# Recognition of the thioesterase THEM4 by a minibinder

A tryptophan projects from a helix of the acyl-coenzyme A thioesterase THEM4 from Mycobacteriaceae, offering a partner both a broad aromatic face and a hydrogen-bond donor. With a neighboring phenylalanine, it lies between an exposed strand edge and a largely nonpolar patch. A 93-residue minibinder spans all three regions.

Target sequence: MGCGPQNPHGLHLVVYRSGDTVYADVTFDERHIGAPGLAHGGAVAAACDDVLGFALWIAGAPAVTRSLTVEYLQPVVLHRSHRITAHVATREGRVLHIGATGTDPEGTTRFTAKAVFVVVTADHFAAYGDVAAFEHLLRRLGGNGASSDPES

Starting binder: NFKRDPDDRLLMETETMHYLTSLLFTHIYLAYRALHGDEGDLKEFEKFSKEIIRVLDEHLEEAKREGNPGKREFVEKMLRIVYGYIEKVKRAQ

This is the structural model for those sequences.
């Protein structure tokens, strides 16, 4: 399980780099249904978060998502490929603003995303003062079938 | 179907990225504990440092065998971060 915490059947995206951007092609199926023939907004958001996270690769720093905003502009149809392309929009110290678009094969933008990521360092833990919340986050990233027990 | 520019670099699958990233976050957390904790915290950090290096070295060798420069660069960046924290903790001793 390599995707967000609400999807036990992960999207299994393969991510590529093109210059200063990253992208992945995603096809949603019945596991991601929200309405007849259409992908659930939560599944779209999870795919966006995964690809946005890879854009941090360009920045070369591990970071966690502070916020994610997705705009659903056109229906996201099951069984059709969508390309999610992401880039770093701005960087303000340890805060990274990353944008993404999801396009269909005809070039229509079906959704957009904006995210804020915060770079994680050892000093990050001292600044927050609440290690328990971060331990909970780490268990979500590593423990719920994503790394050590993939069979579920 | 989408076309792919032949100059685009394969990075990796999301499952692999999440796994390696989770190990890195764990290592950074243990570095924090070693910097502010006792001898037990330091020993835990040193033990995990050996394990994460072993795992990352295995992925690095795999990327080299497969001719995957994107994954190689990614894993190399992670190793630099790991060794950086090992040195930071060592200097604080």
């Amino acid at each position: 399980m390599g995707c967000g915490p609400q999807n036990p059947h992960g999207l299994h995206l393969v991510v590529y780099r093109s210059g200063d951007t990253v992208y992945a092609d995603v096809t949603f199926d019945e596991r991601h249904i929200g309405a007849p023939g259409l992908a659930h907004g939560g599944a779209v958001a999870a795919a966006c978060d995964d690809v946005l996270g890879f854009a941090l690769w360009i920045a070369g720093a591990p970071a966690v998502t502070r916020s994610l905003t997705v705009e659903y502009l056109q229906p996201v149809v099951l069984h059709r490929s969508h390309r999610i392309t992401a880039h770093v929009a701005t960087r303000e110290g340890r805060v990274l603003h990353i944008g993404a678009t999801g396009t269909d094969p005809e070039g229509t933008t079906r959704f957009t995303a904006k995210a804020v990521f915060v770079v994680v360092t050892a000093d990050h833990f001292a600044a927050y003062g609440d290690v328990a919340a971060f331990e909970h986050l780490l268990r979500r990233l590593g423990g719920n079938g994503a790394s050590s027990d993939p069979e579920s | 179907n989408f076309k792919r520019d032949p100059d685009d670099r394969l990075l990796m699958e999301t499952e692999t990225m999440h796994y390696l990233t989770s190990l890195l976050f764990t290592h950074i957390y243990l570095a924090y504990r070693a910097l502010h904790g006792d001898e037990g915290d330091l020993k835990e950090f040193e033990k995990f440092s050996k394990e994460i290096i072993r795992v990352l070295d295995e992925h690095l060798e795999e990327a080299k065998r497969e001719g995957n420069p994107g994954k190689r660069e990614f894993v190399e960046k992670m190793l630099r971060i790991v060794y950086g924290y090992i040195e930071k903790v060592k200097r604080a001793q």

The binder's short strand pairs with target Val15 and Arg17. Its first helix runs past target Phe54 toward Pro62 and Phe125, while its third helix meets the tryptophan, Trp57.

All structures and outcomes here come from computational prediction, and none has been confirmed by experiment. Each design is compared with the parent sequence, the best one available at that point.

## Phe74Met

Phe74, in the binder's third helix, rests against target Trp57. Replacing it with methionine is predicted to strengthen binding. Met74 keeps the tryptophan contact and also reaches target Phe54, while binder Tyr29 gains a contact with target Leu138. A flexible chain probably fits the two aromatic residues better than a rigid ring does. The mutation joins the parent sequence.

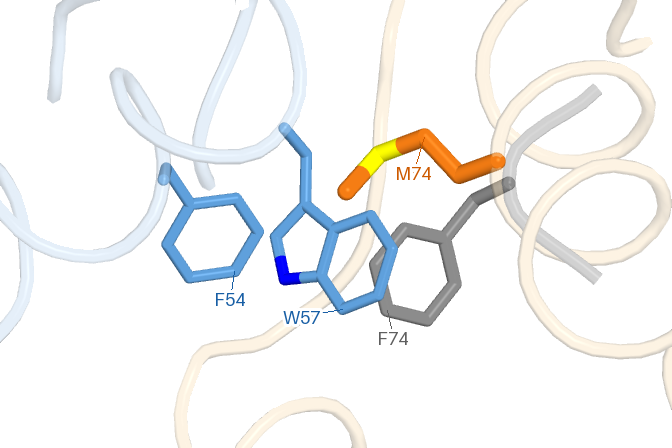
Phe74Met beside target Phe54 and Trp57, with the old side chain in gray, the new one in orange and target residues in blue. Each close-up shows one of several predicted models, with close polar atoms joined by dashes; the text goes by what most predictions agree on, which may be fewer bonds.

## Thr14Ser

At the start of the binder's first helix, Thr14 hydrogen-bonds to the backbone of target Leu13 and touches Leu13, Asp50 and Phe54. Serine leaves predicted binding essentially unchanged. It keeps the hydrogen bonds but packs only against Asp50, suggesting that the threonine methyl group is dispensable. The parent sequence stays as it is.

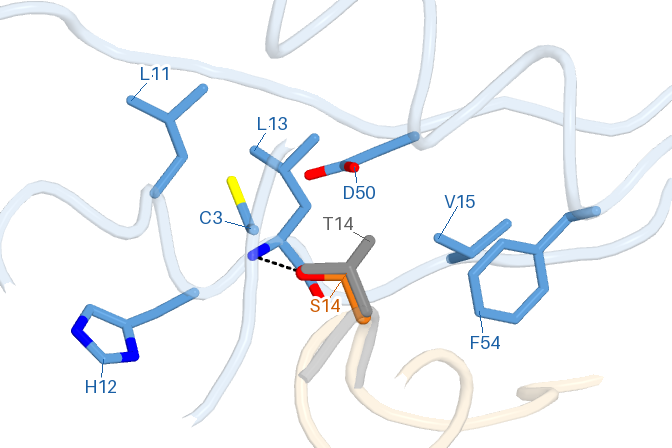
Thr14Ser with target Leu13, Asp50 and Phe54.

## Leu11Phe/Thr14Ser

Leu11, on the binder's strand, contacts target Val15, Tyr16, Arg17 and Phe54. Changing it to phenylalanine, together with Thr14Ser, is predicted to weaken binding. The ring reaches target Val22 and Ile58 but leaves Arg17. Binder Ser14 retains only its backbone hydrogen bond, and binder Met74 loses target Phe54. Since serine alone is neutral, the likely cause is the bulkier ring displacing its neighbors. The pair is dropped.

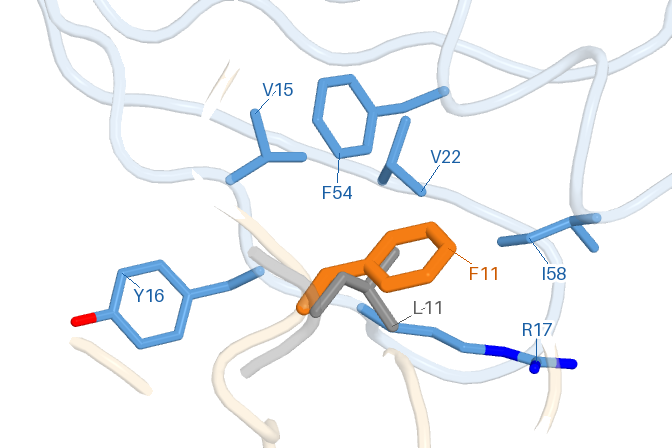
Leu11Phe among target Val15, Tyr16, Arg17, Val22, Phe54 and Ile58.

## Phe2Ser/Tyr19Leu

Phe2, in the binder's N-terminal loop, nestles among target Asp25, Ser81, His82, Arg83, Asp104 and Pro105. Tyr19, in its first helix, has no stable partner. The double mutation is predicted to weaken binding greatly and is discarded.

Ser2 makes a backbone hydrogen bond to target Arg83, but binder Lys3 loses its own, and all the ring's packing disappears. Leu19 finds no lasting contact. Loss of an aromatic anchor is the plausible explanation, although neither mutation is tested alone.

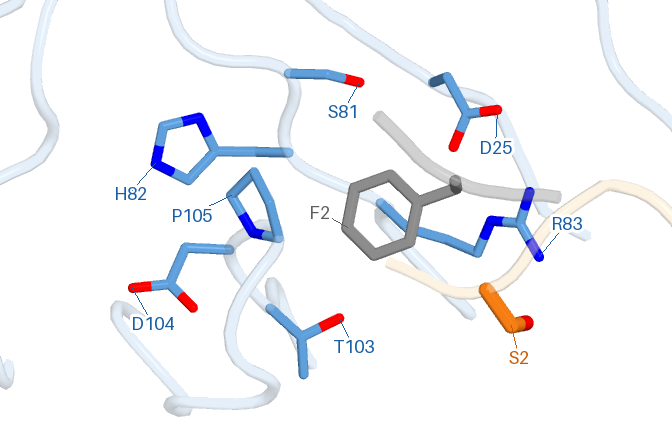
Phe2Ser with target Asp25, Ser81, His82, Arg83, Asp104 and Pro105.

## Thr14Tyr

This design puts tyrosine in place of binder Thr14, which is bonded to the backbone of target Leu13. Predicted binding weakens, so threonine stays. Tyr14 touches target Asn7 and hydrogen-bonds to Asp50, but the bonds to Leu13 vanish, as do those from binder Met12 to target Val15 and binder His18 to Asp50. The ring appears too large for a place where the two backbones meet.

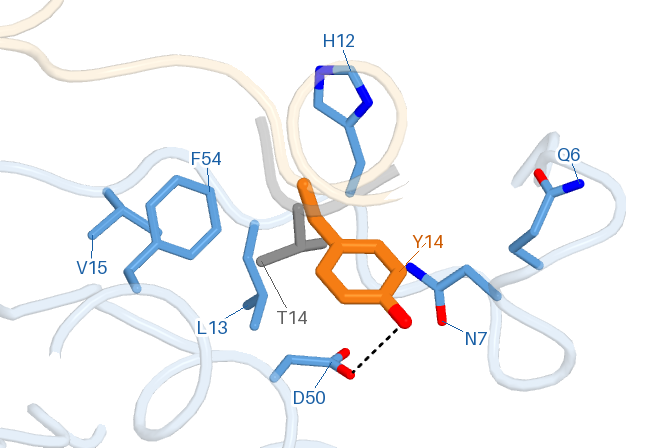
Thr14Tyr near target Asn7, Leu13, Val15, Asp50 and Phe54.

## Glu13Leu

Glu13 links the binder's strand to its first helix and only grazes target Leu13, Val14 and Phe54. Leucine here is predicted to weaken binding and is not kept. It gains no firm packing, and neighboring binder Thr14 loses its side-chain hydrogen bond to the target backbone. Leucine may disturb the junction without burying enough surface to compensate.

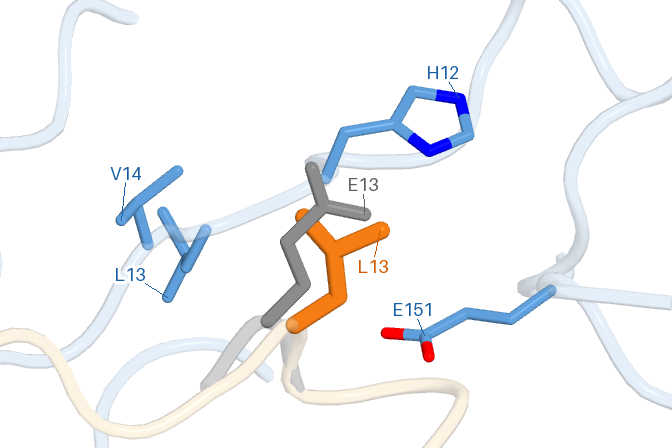
Binder Glu13Leu beside target His12, Leu13, Val14 and Glu151.

## Asp5Phe/Glu73Arg

Binder Asp5, in the N-terminal loop, brushes target Tyr23, while Glu73 in the binder's third helix forms a salt bridge with target Arg17. Together, the mutations are predicted to weaken binding. Phe5 remains peripheral, Arg73 brings a positive charge close to Arg17, and binder Asp8 loses its hold on target Ser18. Charge repulsion and a shifted loop could each contribute. Neither mutation is retained.

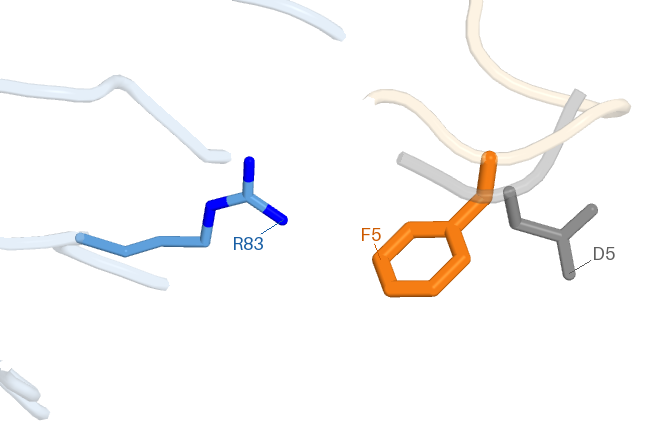
Asp5Phe near target Arg83.

## Phe25Tyr/Tyr32Phe

Along the binder's first helix, Phe25 covers target Pro62, Ala63, Val64 and Val120, and Tyr32 meets target Ala122 and Phe125. Exchanging the two ring types has little predicted effect, and the parent sequence stands. Both rings keep their partners. Tyr25 adds a hydrogen bond to the Ala63 backbone, and Phe32 reaches target Ala126. The new bond may merely repay the cost of removing water from the hydroxyl.

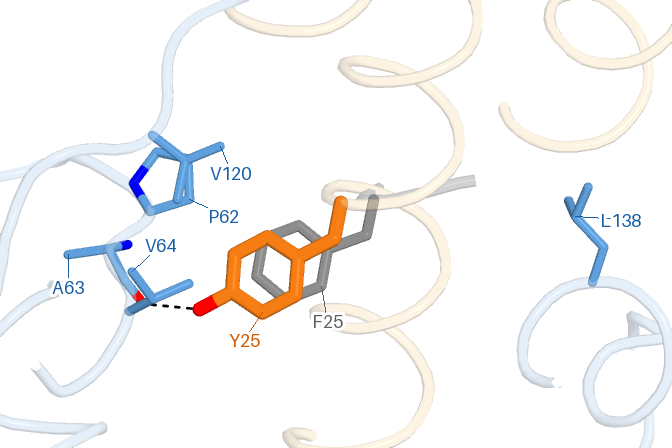
Phe25Tyr with target Pro62, Ala63, Val64 and Val120.

## Thr14Ser/Met17Asn

Met17, one helical turn beyond binder Thr14, lies against target Phe54 and Trp57. Combining asparagine here with serine at position 14 is predicted to strengthen binding. Asn17 still touches Phe54 and now hydrogen-bonds to Trp57. Farther away, binder Tyr29 and Arg33 engage target Glu135, while binder Lys88 loses its salt bridge to target Asp123.

Because Thr14Ser alone is neutral in the same parent sequence, the gain probably depends on Asn17, whose amide can accept a hydrogen bond from the indole NH. Both mutations are carried forward.

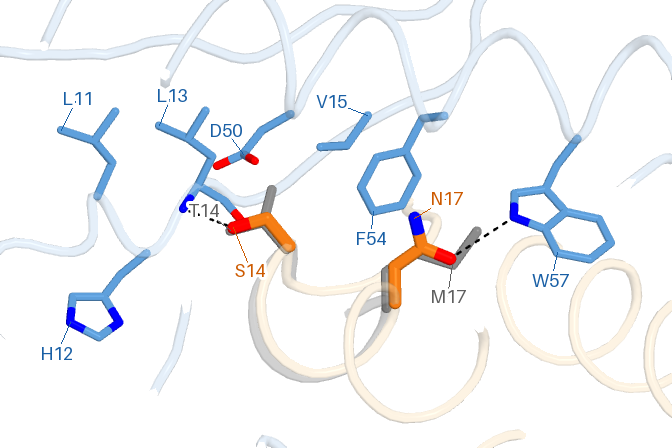
Thr14Ser/Met17Asn with target Leu13, Asp50, Phe54 and Trp57.

## Lys3Arg/Leu10Glu

Binder Lys3 bonds to target Arg83 through its backbone, and Leu10 on the binder's strand leans on target Tyr16. With both mutated, predicted binding is about the same. Arg3 preserves the backbone bond, and Glu10 touches target Val14 as well as Tyr16. These roles seem to depend little on side-chain identity. The pair is not adopted.

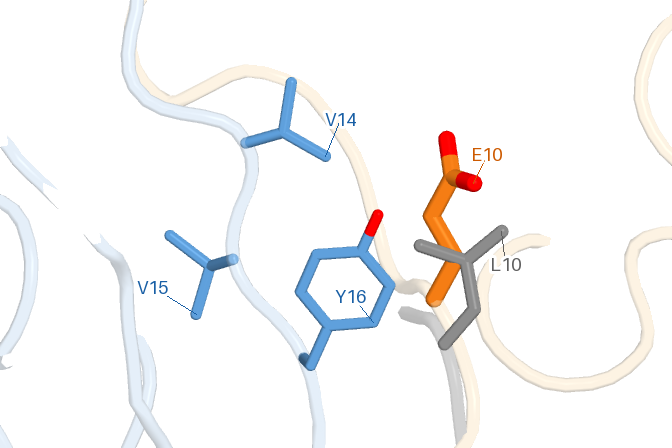
Leu10Glu alongside target Val14, Val15 and Tyr16.

## Thr26Met

Thr26, in the binder's first helix, scarcely reaches target Leu138. Methionine makes no appreciable difference to predicted binding and is not kept. The longer chain does settle against Leu138, but the salt bridge between binder Arg33 and target Glu135 is lost, so the changes may offset each other.

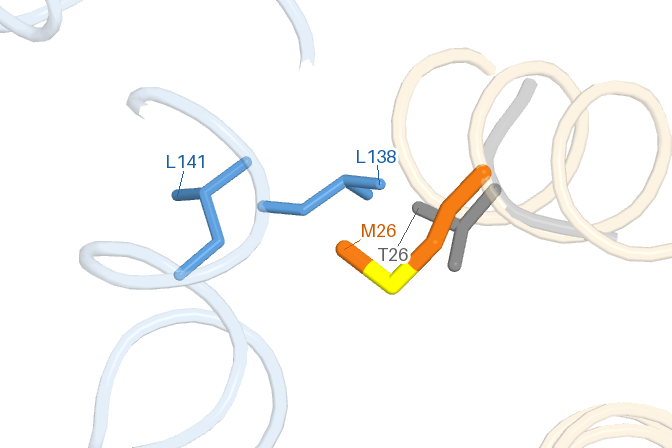
Thr26Met near target Leu138 and Leu141.

## Lys77Thr

From the binder's third helix, Lys77 lies along target Trp57 and hydrogen-bonds to its backbone, close to the like charge of target Arg17. Predicted binding holds steady with threonine. Thr77 contacts Trp57 and target Gly60, and relief of repulsion perhaps balances the missing hydrogen bond. The parent sequence retains lysine.

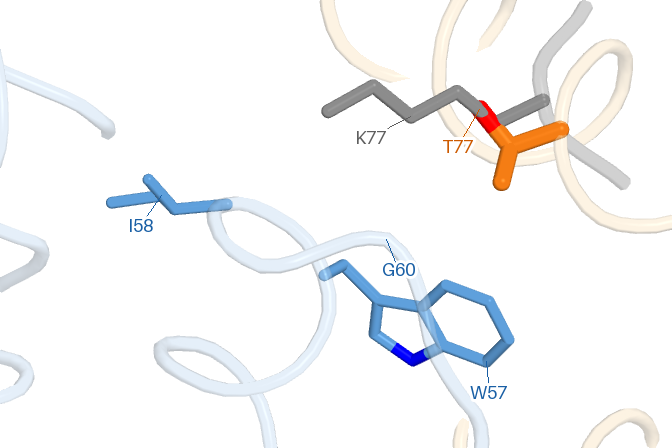
Lys77Thr with target Trp57, Ile58 and Gly60.

## Leu24Tyr

Leu24 contacts target Trp57 from the binder's first helix. Tyrosine is predicted to weaken binding, and leucine stays. The new ring meets target Pro62 instead of the tryptophan, and the binder's polar links to target Glu135 disappear. A compact aliphatic side chain seems to fit better beside the indole.

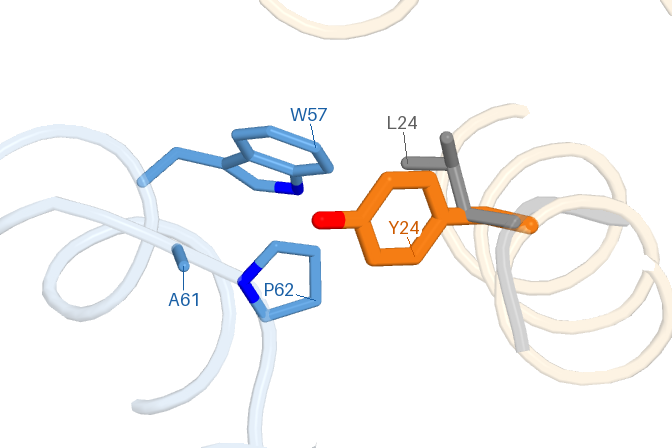
Leu24Tyr beside target Trp57, Ala61 and Pro62.

## Tyr32Phe

In the current parent sequence, binder Tyr32 sits against target Ala122, Phe125 and Ala126. Removing its hydroxyl is predicted to leave binding much as it is. Phenylalanine keeps the same partners, which suggests that the ring does the work. The mutation is not carried forward.

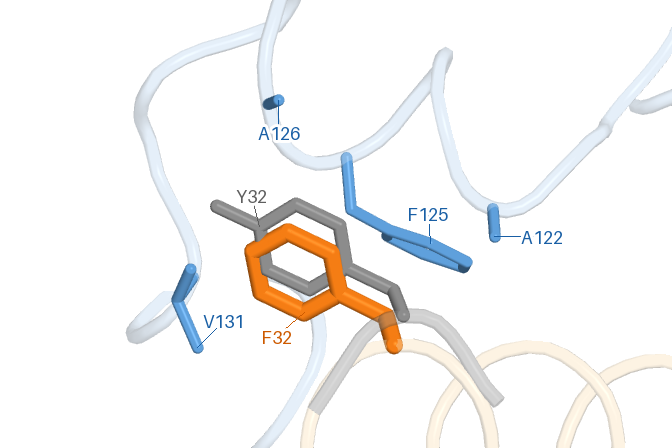
Tyr32Phe with target Ala122, Phe125 and Ala126.

## Glu15Tyr

Glu15, early in the binder's first helix, hydrogen-bonds to both the side chain and the backbone of target His12. The change to tyrosine is predicted to weaken binding and is set aside. Tyr15 touches target Pro5 and His12 but makes neither bond. Ring packing apparently cannot replace the carboxylate's polar interactions.

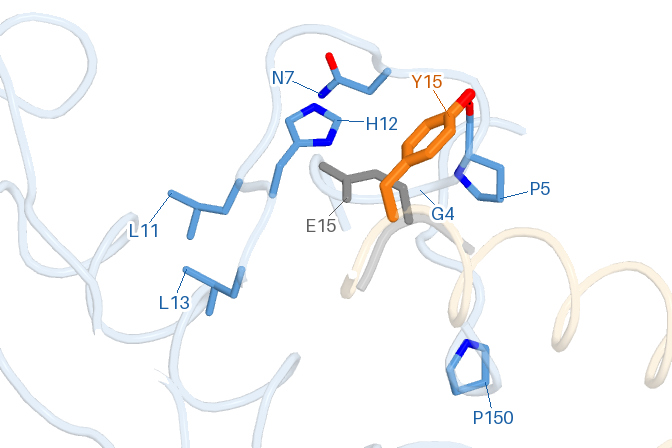
Glu15Tyr near target Pro5 and His12.

## Asp8Ser/Ile28Val

Asp8, just before the binder's strand, hydrogen-bonds to target Ser18 and Tyr23. Ile28, in its first helix, fits against target Val120, Thr121, Ala122 and Phe125. Shortening both is predicted to weaken binding sharply. Ser8 keeps the bond to Tyr23 but not to Ser18, Val28 no longer reaches Val120, and binder Lys77 loses its packing against target Trp57. Either mutation, or both, could be responsible, and neither is kept.

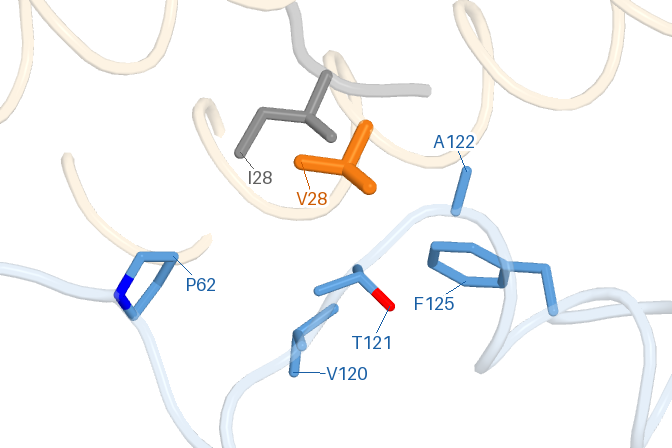
Ile28Val among target Val120, Thr121, Ala122 and Phe125.

## Glu13Thr

Here threonine replaces binder Glu13, the linker residue in light contact with target Leu13, Val14 and Phe54. The mutation is predicted to strengthen binding and enters the parent sequence.

Thr13 touches the target just as lightly, so its own contacts do not explain the gain. Elsewhere, binder Ser14 packs against target Leu13, and binder Tyr19 and His59 meet target Pro150 and Glu151, respectively. Charge removal alone is an insufficient explanation, since leucine also removes the charge, albeit in an earlier parent sequence. A short, polar, beta-branched residue may better suit the junction's shape.

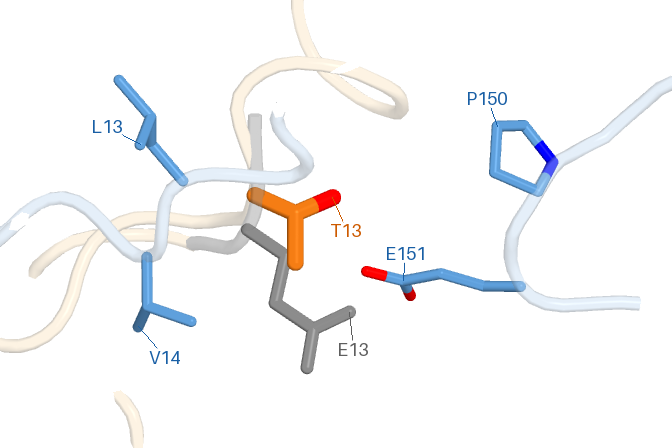
Binder Glu13Thr with target Leu13, Val14, Pro150 and Glu151.

## Asp8Glu

Glutamate lengthens binder Asp8, the partner of target Ser18 and Tyr23, by one methylene group. This is predicted to weaken binding, so aspartate remains. Glu8 still bonds to Tyr23 but trades Ser18 for contact with target Tyr16, which binder Arg4 no longer touches. As in the design containing Ser8, binder Asp5 takes over bonding to Ser18. Aspartate's reach seems best matched to bridging Ser18 and Tyr23.

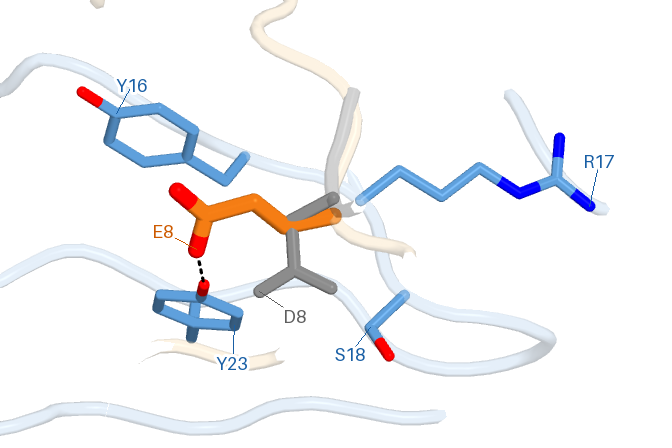
Asp8Glu with target Tyr16, Arg17, Ser18 and Tyr23.

## The resulting binder

The best design overall is Glu13Thr/Thr14Ser/Met17Asn/Phe74Met, which is predicted to bind far more strongly than the starting binder.

Final sequence: NFKRDPDDRLLMTSETNHYLTSLLFTHIYLAYRALHGDEGDLKEFEKFSKEIIRVLDEHLEEAKREGNPGKREMVEKMLRIVYGYIEKVKRAQ

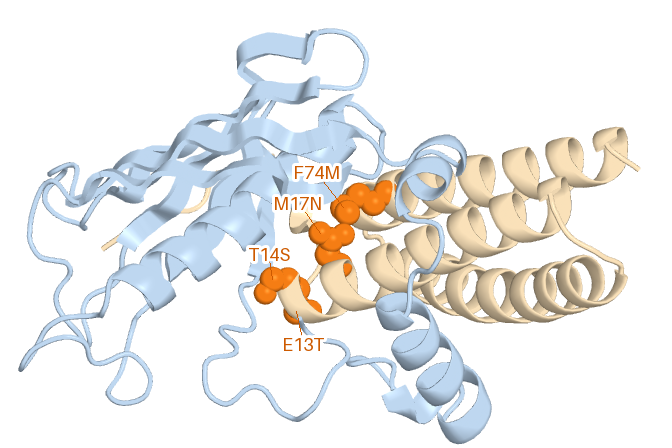
The whole final complex, with the target in pale blue, the binder in pale orange and side chains that differ from the start as orange spheres.

## What THEM4 wants from a binder

Around target Phe54 and Trp57, the predictions favor aliphatic packing combined with a well-placed polar group. Binder Leu11, Leu24 and Met74 supply the packing, and Asn17 hydrogen-bonds to the tryptophan. Aromatic rings at binder positions 11, 24 and 74 fare less well, even though the surface they face is itself aromatic.

Along the target's strand edge, the predictions favor intact backbone pairing and closely fitted polar residues. In the binder, that means aspartate at 8, threonine at 13, serine or threonine at 14, and glutamate at 15 facing target His12. Leucine at 13, tyrosine at 14 or 15, and even the conservative glutamate at 8 are disfavored.

On the flanks, the favored designs keep binder Phe2 in its niche beside target Arg83, and hold Ile28 and aromatic rings at binder positions 25 and 32 against the patch running from target Pro62 to Phe125. Shrinking binder residue 2 or 28, or reversing the charge of binder Glu73 opposite target Arg17, is best avoided, though that evidence comes from paired mutations. Binder positions 3, 10, 26 and 77 tolerate the substitutions tried. Across the site, the predictions favor added contacts mainly when the backbone pairing and the hydrogen bonds around it are preserved.